Q: What are the two sequences?

A: The target is an (S)-ureidoglycine aminohydrolase cupin domain-containing protein from Pseudomonadota, possibly just one domain of it: MTTWLEHVSEDGKLLTGFWEATPGTYRVTYNADEMVHIFEGKATLKADNGDPVTYIAGDSFLVKAGFKGTWMTQQTVRKIFAIRVPQDATSPFGE

The starting design is a 93-residue minibinder: QSLSELYREAYRNLRIPEIVAEFIRDLLEVIMELRKEDSERARRIVRALSYAVVGALEGMSEEERDKLFEEMSEEERKELLRAIKEVEEARRQ

Predicted starting complex, target first:
């Protein structure tokens, strides 16, 4: 997977970028709210305590801070993301 | 493809409306910042963020959209309408 960090808002609250990943499954932890729009591909996001949700090209969705689960890329995903930078900041992906 | 569309519609509504509304306003502010940069890179990012905004807006209920629009500044409303127009024009291709 590859991440491109593109812009930090003038007030420092929002970090935006592009992301691409070929097929694969990853354990993910989100420490910040992240808004996503998928331009290409197909991915399934499953919270440890929830049902899987599949997103495809054209979908926008929010992943809340505190999400723990898996991201499965079924078809190469290209997306834009925006992360609300938390007060006690960690990595942009929440690790 | 109707099955795929139904699937997408079912999942678009599984979010927290207040957080989504705040994100939309933040994204519009970033779009306005980027428009000040007269560059192809900034224009590509603006177009991409416009898709995110419109998609998030489409996932909201009519009541949620009305409340968001009422709370927005006139400048934010103009930018939202511009984003909608840009995405709709792109989708017609």
């Amino acid at each position: 997977m590859t991440t491109w960090l593109e812009h930090v808002s003038e007030d420092g609250k929002l970090l935006t970028g592009f992301w691409e990943a070929t097929p694969g499954t990853y354990r993910v932890t989100y420490n910040a709210d992240e808004m996503v729009h998928i331009f290409e591909g197909k991915a399934t996001l499953k919270a440890d305590n929830g049902d899987p949700v599949t997103y495809i090209a054209g979908d926008s969705f929010l992943v809340k801070a505190g999400f723990k689960g898996t991201w499965m890329t079924q078809q190469t995903v290209r997306k834009i993301f925006a992360i609300r930078v938390p007060q006690d900041a960690t990595s942009p992906f929440g690790e | 493809q109707s099955l795929s569309e139904l699937y997408r519609e079912a999942y678009r509504n599984l979010r927290i409306p207040e957080i989504v509304a705040e994100f939309i306003r933040d994204l519009l502010e970033v779009i306005m910042e980027l428009r000040k940069e007269d560059s192809e890179r900034a224009r590509r990012i603006v177009r991409a963020l416009s898709y995110a905004v419109v998609g998030a807006l489409e996932g909201m209920s009519e009541e949620e959209r009305d409340k968001l629009f009422e709370e927005m500044s006139e400048e934010e409303r103009k930018e939202l309408l511009r984003a909608i127009k840009e995405v709709e024009e792109a989708r017609r291709q």

Q: Where does the binder sit?

A: Against a site made mostly of strands. The binder's helix 2 runs from target L62 and K64, past R84 and L14, to H7 and the loop holding S9, E10 and D11. Helix 3 covers target E6, F18, M35, H37, F39 and I80. All the structures and outcomes here come from a structure prediction model, and none has been tested experimentally.

Q: Round 1 swaps binder residues S4A, Y7R and E29K. What happens?

A: S4 and Y7, in helix 1, have no steady target contact, while E29 in helix 2 sits near target D11, another acid. The set is expected to help and becomes the reference, the design that later swaps build on and are compared with. K29 forms a salt bridge with D11, whereas A4 and R7 make no lasting contact. Turning repulsion into attraction is the likeliest reason, though no swap is isolated.

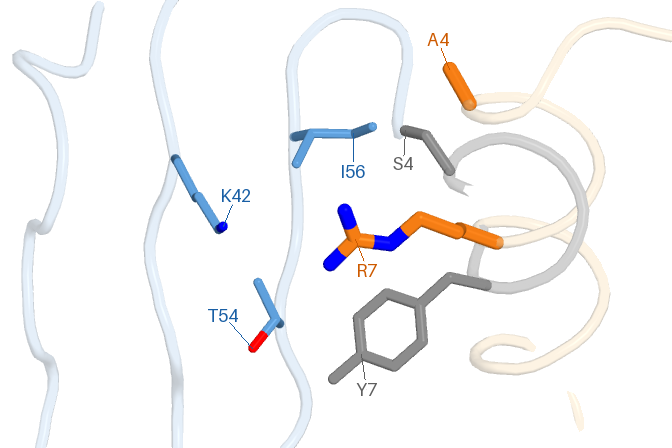
Y7R and S4A with target K42, T54 and I56; old side chains are gray, new ones orange and target residues blue. Each close-up shows one of several predicted models, with close polar atoms joined by dashes; the text counts only contacts that most of the models share.

Q: What about E22R in round 2?

A: E22, in helix 2, only grazes target R84. The swap is predicted to be tolerated, with no real change, so the reference stays. R22 lies against R84, and the added contact may offset the repulsion between positive charges.

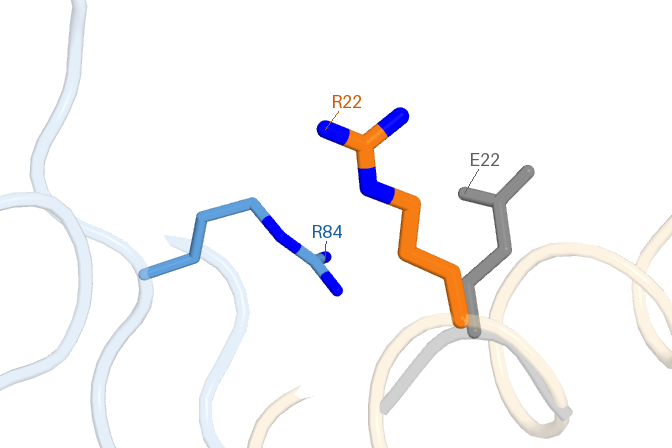
E22R beside target R84.

Q: Round 3 combines R44H, A52E and G55S in helix 3.

A: R44 has a salt bridge with target E6, A52 makes a backbone hydrogen bond to target S60, and G55 brushes S60. The variant scores far below the reference, with no reliable placement on the target. A charge at 52, near the target's nonpolar side chains, could be responsible, but so could either other swap.

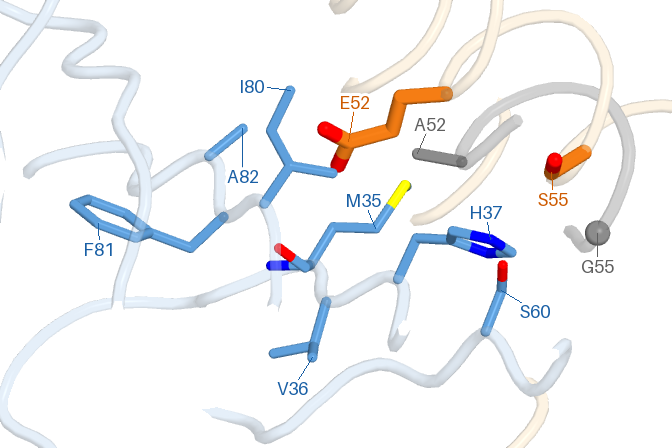
A52E and G55S with target M35, H37, S60 and I80.

Q: How do I16L, L49W and Y51A fare in round 4?

A: I16 in helix 2 touches target K64; in helix 3, L49 rests on target I80, and Y51 on target H37 and F39. Together they are expected to hurt badly. L16 moves to target L62, W49 spreads over target T16, I80, F81 and A82, and A51 keeps only H37. Binder R44 also loses its salt bridge. The bulky tryptophan may displace the helix, or the missing tyrosine ring may leave F39 poorly covered.

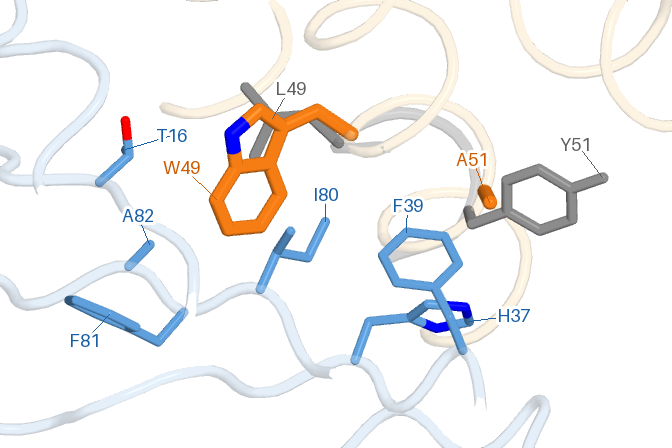
L49W and Y51A with target T16, H37, F39 and I80.

Q: Round 5 brings I19T, R41T and I84L.

A: I19 in helix 2 leans on target L62. R41 in helix 3 holds target E6 by a salt bridge and a hydrogen bond to its backbone, and binder I84 in helix 5 has no steady contact. The combination is predicted to be very damaging. T19 still meets L62 and L84 stays off the target, but T41 hardly reaches E6. Losing that charged anchor plausibly contributes.

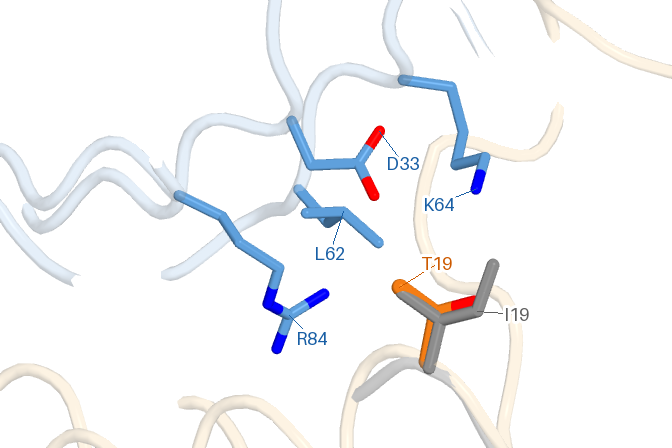
I19T with target D33, L62, K64 and R84.

Q: And A56P in round 6?

A: A56 in helix 3 contacts target M35. Proline scores level with the reference and is not kept. It touches both M35 and target S60, and binder E22 gains a salt bridge to target R84, but binder A52 loses its hydrogen bond. The gains and losses seem to cancel.

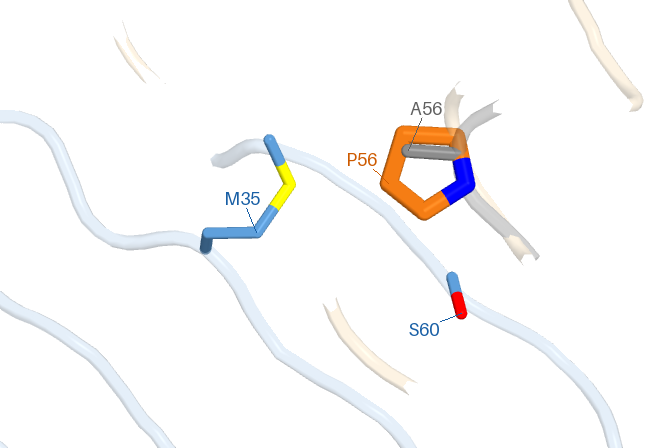
A56P with target M35 and S60.

Q: What does E33D do in round 7?

A: Binder E33, in helix 2, hydrogen-bonds to target H7 and the backbone of target E10, and lies against target S9 and E10 despite E10's like charge. The swap scores far below the reference. The aspartate holds no steady contact, and binder V30 leaves S9. With the charge unchanged, reach is the likely issue: aspartate is one carbon shorter.

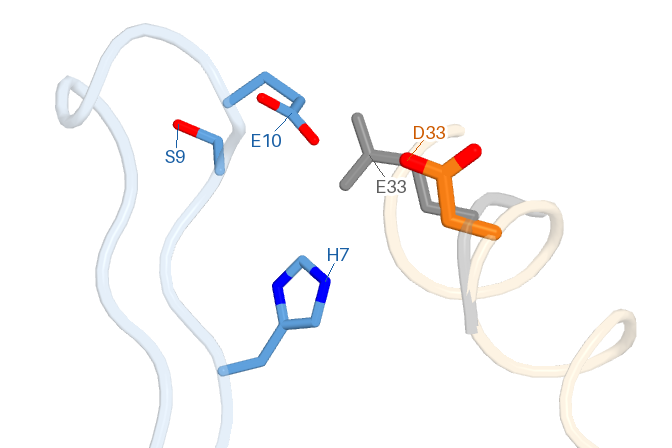
E33D with target H7, S9 and E10.

Q: Round 8 has E33N, E37S and R44H.

A: Binder E33 makes those same hydrogen bonds, loop residue E37 skims target H7, and R44 pairs with target E6. This set is expected to hurt. N33 merely touches target E10, S37 has no steady partner, and H44 trades the salt bridge for contact with target F18. A short side chain again misses the bonds at 33, although the blame may be shared.

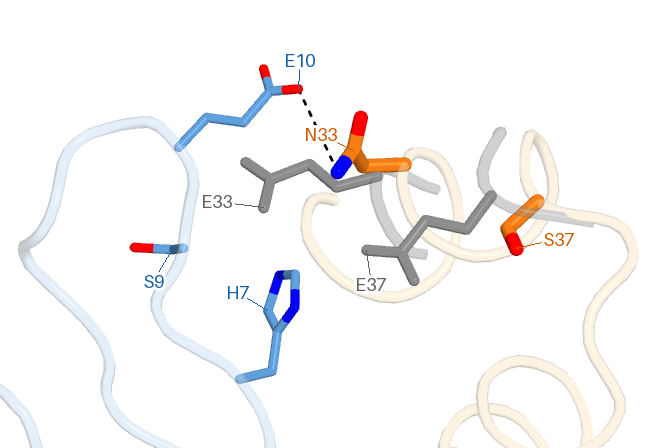
E33N and E37S with target H7, S9 and E10.

Q: Round 9 takes I19T alone.

A: The isoleucine rests on target L62, and replacing it is predicted to be damaging. T19 touches L62 and target K64, but the binder shifts and its V30 loses target H7. A smaller, more polar side chain probably seats less well on leucine. The drop is milder than in round 5, suggesting that the other swaps there added harm.

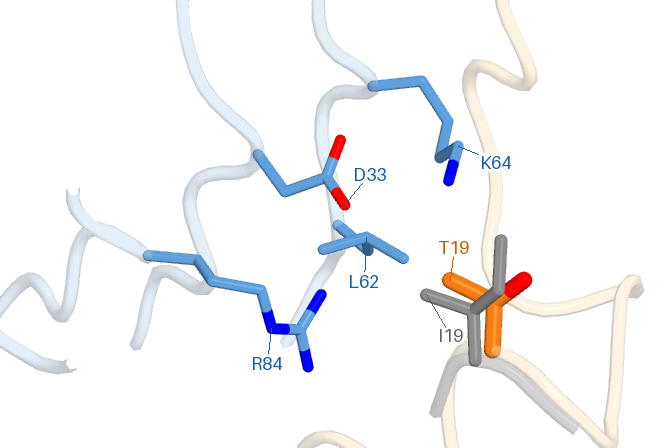
I19T on its own, with target D33, L62, K64 and R84.

Q: What comes of R8L, I19W and L27N in round 10?

A: In the reference, R8 of helix 1 only just reaches target D59, while I19 and L27 of helix 2 meet target L62 and L14. The trio scores below the reference. L8 has no steady contact. W19 covers target D33, L62 and K64 and makes a backbone hydrogen bond to target R84, and N27 moves to target M35. A polar group at 27 may suit this nonpolar patch poorly, but the contacts don't settle the cause.

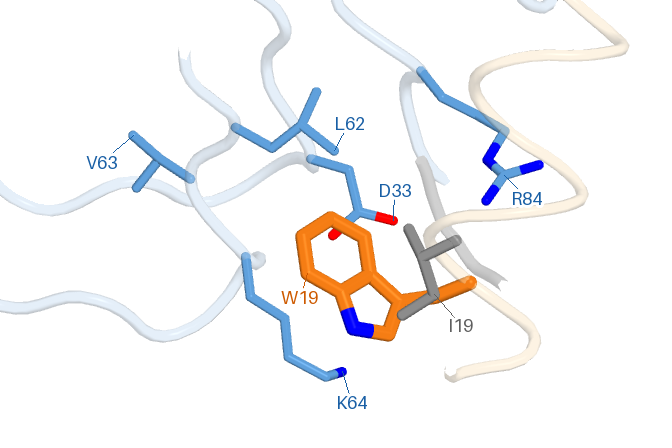
I19W with target D33, L62, V63, K64 and R84.

Q: Round 11 puts I45K, L49S and A52R into helix 3.

A: I45 lies on target E6 and F18, L49 on target I80, and A52 bonds through its backbone to target S60. The swaps are predicted to be severely damaging, and the model finds no dependable binding arrangement. Making this nonpolar face charged and polar likely removes its fit to the target.

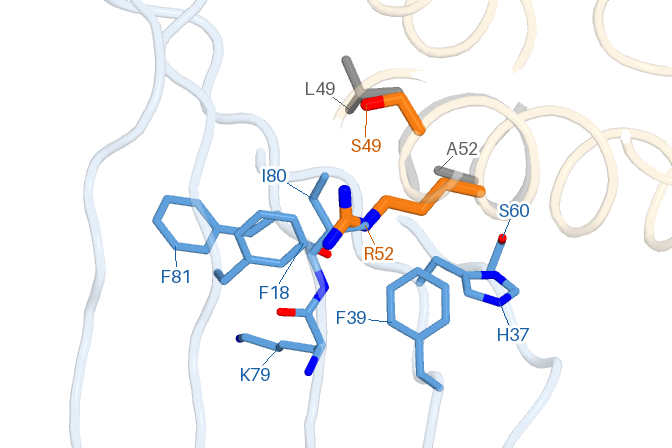
A52R and L49S, overlaid on the reference pose, with target F18, H37, F39 and I80.

Q: How about L27P, E33F and A48V in round 12?

A: L27 touches target L14, E33 bonds to target H7 and E10, and A48 in helix 3 nestles against target F18, F39 and I80. The result scores far below the reference, with the binder's position uncertain. Each swap is suspect: proline can break a helix, phenylalanine cannot make glutamate's hydrogen bonds, and valine may crowd alanine's niche.

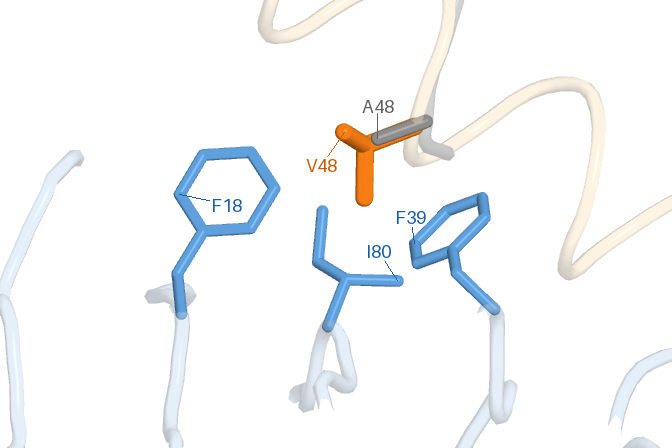
A48V, overlaid on the reference pose, with target F18, F39 and I80.

Q: Round 13 is F23Y.

A: F23 in helix 2 sits among target L14, D33, E34, M35, L62, A82 and R84. Adding a hydroxyl is expected to hurt. Y23 keeps those neighbours and even hydrogen-bonds to the backbone of D33, A82 and R84, but binder L27 loses L14 and binder V30 loses target S9. Accommodating the hydroxyl may nudge the helix out of place, at a cost the new bonds don't repay.

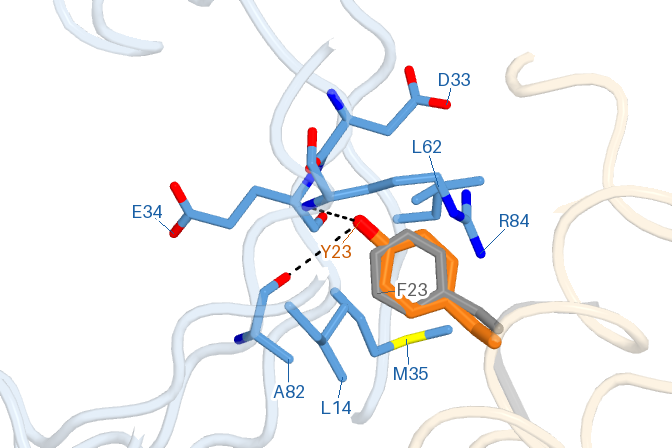
F23Y with target L14, D33, M35, L62, A82 and R84.

Q: What about Y11A in round 14?

A: Y11, in a binder loop, touches target V53. The swap is predicted to be tolerated, neither helping nor hurting, and the reference stands. A11 has no steady contact, so that touch apparently matters little.

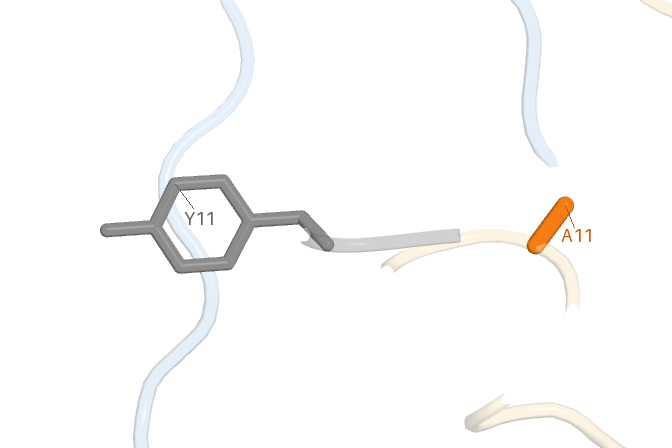
Y11A, with the old binder overlaid on the new pose and no target residue near enough to draw.

Q: Round 15 tries E22S.

A: E22 makes only glancing contact with target R84. Serine is predicted to be advantageous and enters the reference. S22 hydrogen-bonds to R84 through both backbone and side chain. Binder F23 gains target I83 and binder R44 gains target F18, though L27 loosens from target L14. A small polar residue seems to allow a close approach that long glutamate and arginine use less well.

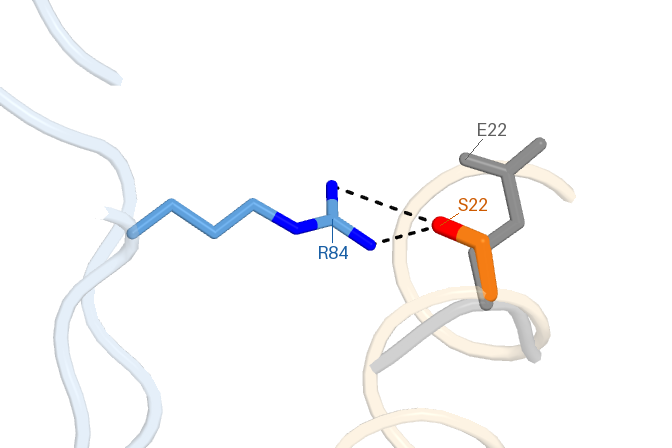
E22S beside target R84.

Q: What follows from L27I, A52M and A90E in round 16?

A: L27 now only brushes target L14, M35 and A82. A52 has its backbone bond to target S60, and A90 in helix 5 has no steady contact. The variant scores above the reference and replaces it. M52 keeps that bond and reaches target M35, V36, H37, I80, F81 and A82, while binder V20 gains M35. The contacts at 27 and 90 are unchanged. Flexible, nonpolar methionine filling spare room is the likely explanation, though it is not tested alone.

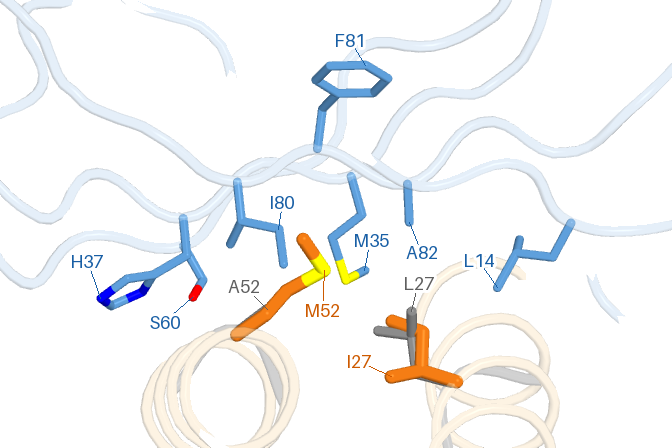
A52M and L27I with target L14, M35, H37, I80, F81 and A82.

Q: Round 17 makes D26M, E33A and L49K.

A: D26 in helix 2 touches target L14 and forms a salt bridge with target R84. E33 bonds to target H7 and E10, and L49 covers target I80. These swaps are expected to hurt greatly, and no trustworthy complex emerges. Stripping polar anchors while putting a charge against I80 could explain it.

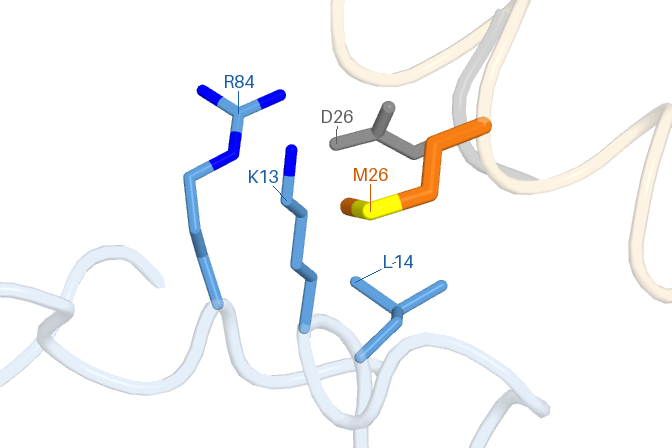
D26M, overlaid on the reference pose, with target K13, L14 and R84.

Q: And A4S, K29Y and G55N in round 18?

A: A4 has no steady contact, K29 pairs with target D11, and G55 grazes target S60. The set scores far below the reference. S4 stays off the target and Y29 loses the salt bridge. N55 hydrogen-bonds to target H37, S60 and the G58 backbone, but binder Y51 loses its backbone bond to H37. The missing charge pair, crowding at 55, or both may be responsible.

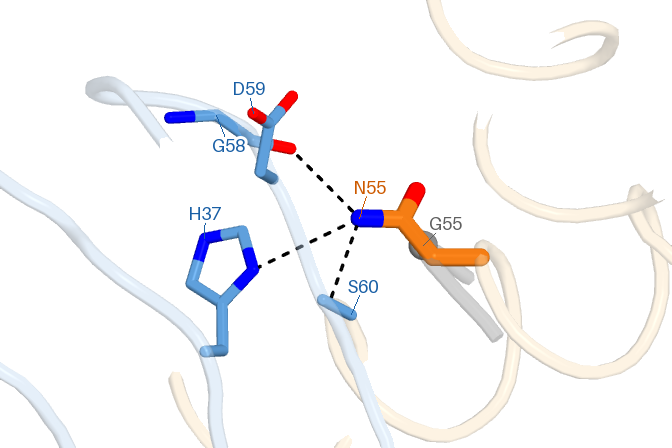
G55N with target H37, G58, D59 and S60.

Q: Which design is best overall?

A: The round 16 design, which carries S4A, Y7R, E22S, L27I, E29K, A52M and A90E. It scores far above the start, and its interface is predicted with confidence: QSLAELRREAYRNLRIPEIVASFIRDILKVIMELRKEDSERARRIVRALSYMVVGALEGMSEEERDKLFEEMSEEERKELLRAIKEVEEERRQ

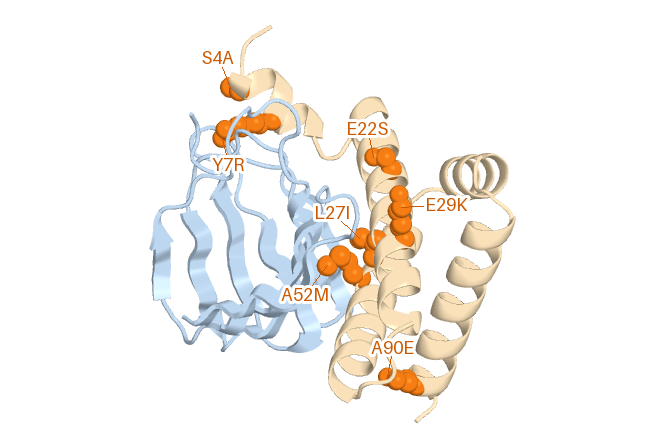
The final complex, with the target pale blue, the binder pale orange and side chains that differ from the start as orange spheres.

Q: So what does this target want from a binder?

A: The predictions favor a nonpolar centre with well-matched polar edges. Single swaps support phenylalanine at binder 23 among target L14, M35 and A82, isoleucine at 19 on target L62, serine at 22 by target R84, and glutamate at 33, long enough to reach target H7 and E10.

Grouped swaps, less decisively, favor methionine at 52, nonpolar I45, A48 and L49 over target F18 and I80, and aromatic Y51 on target H37 and F39. They also support complementary charges: binder D26 with target R84, K29 with target D11, and R41 and R44 with target E6. Binder positions 11 and 56 look more forgiving.

The predictions argue against shortening 33, adding a hydroxyl at 19 or 23, putting charges on the nonpolar face of helix 3 and, tentatively, enlarging G55. Extra hydrogen bonds do not by themselves improve predicted binding, particularly when existing contacts slip to make room.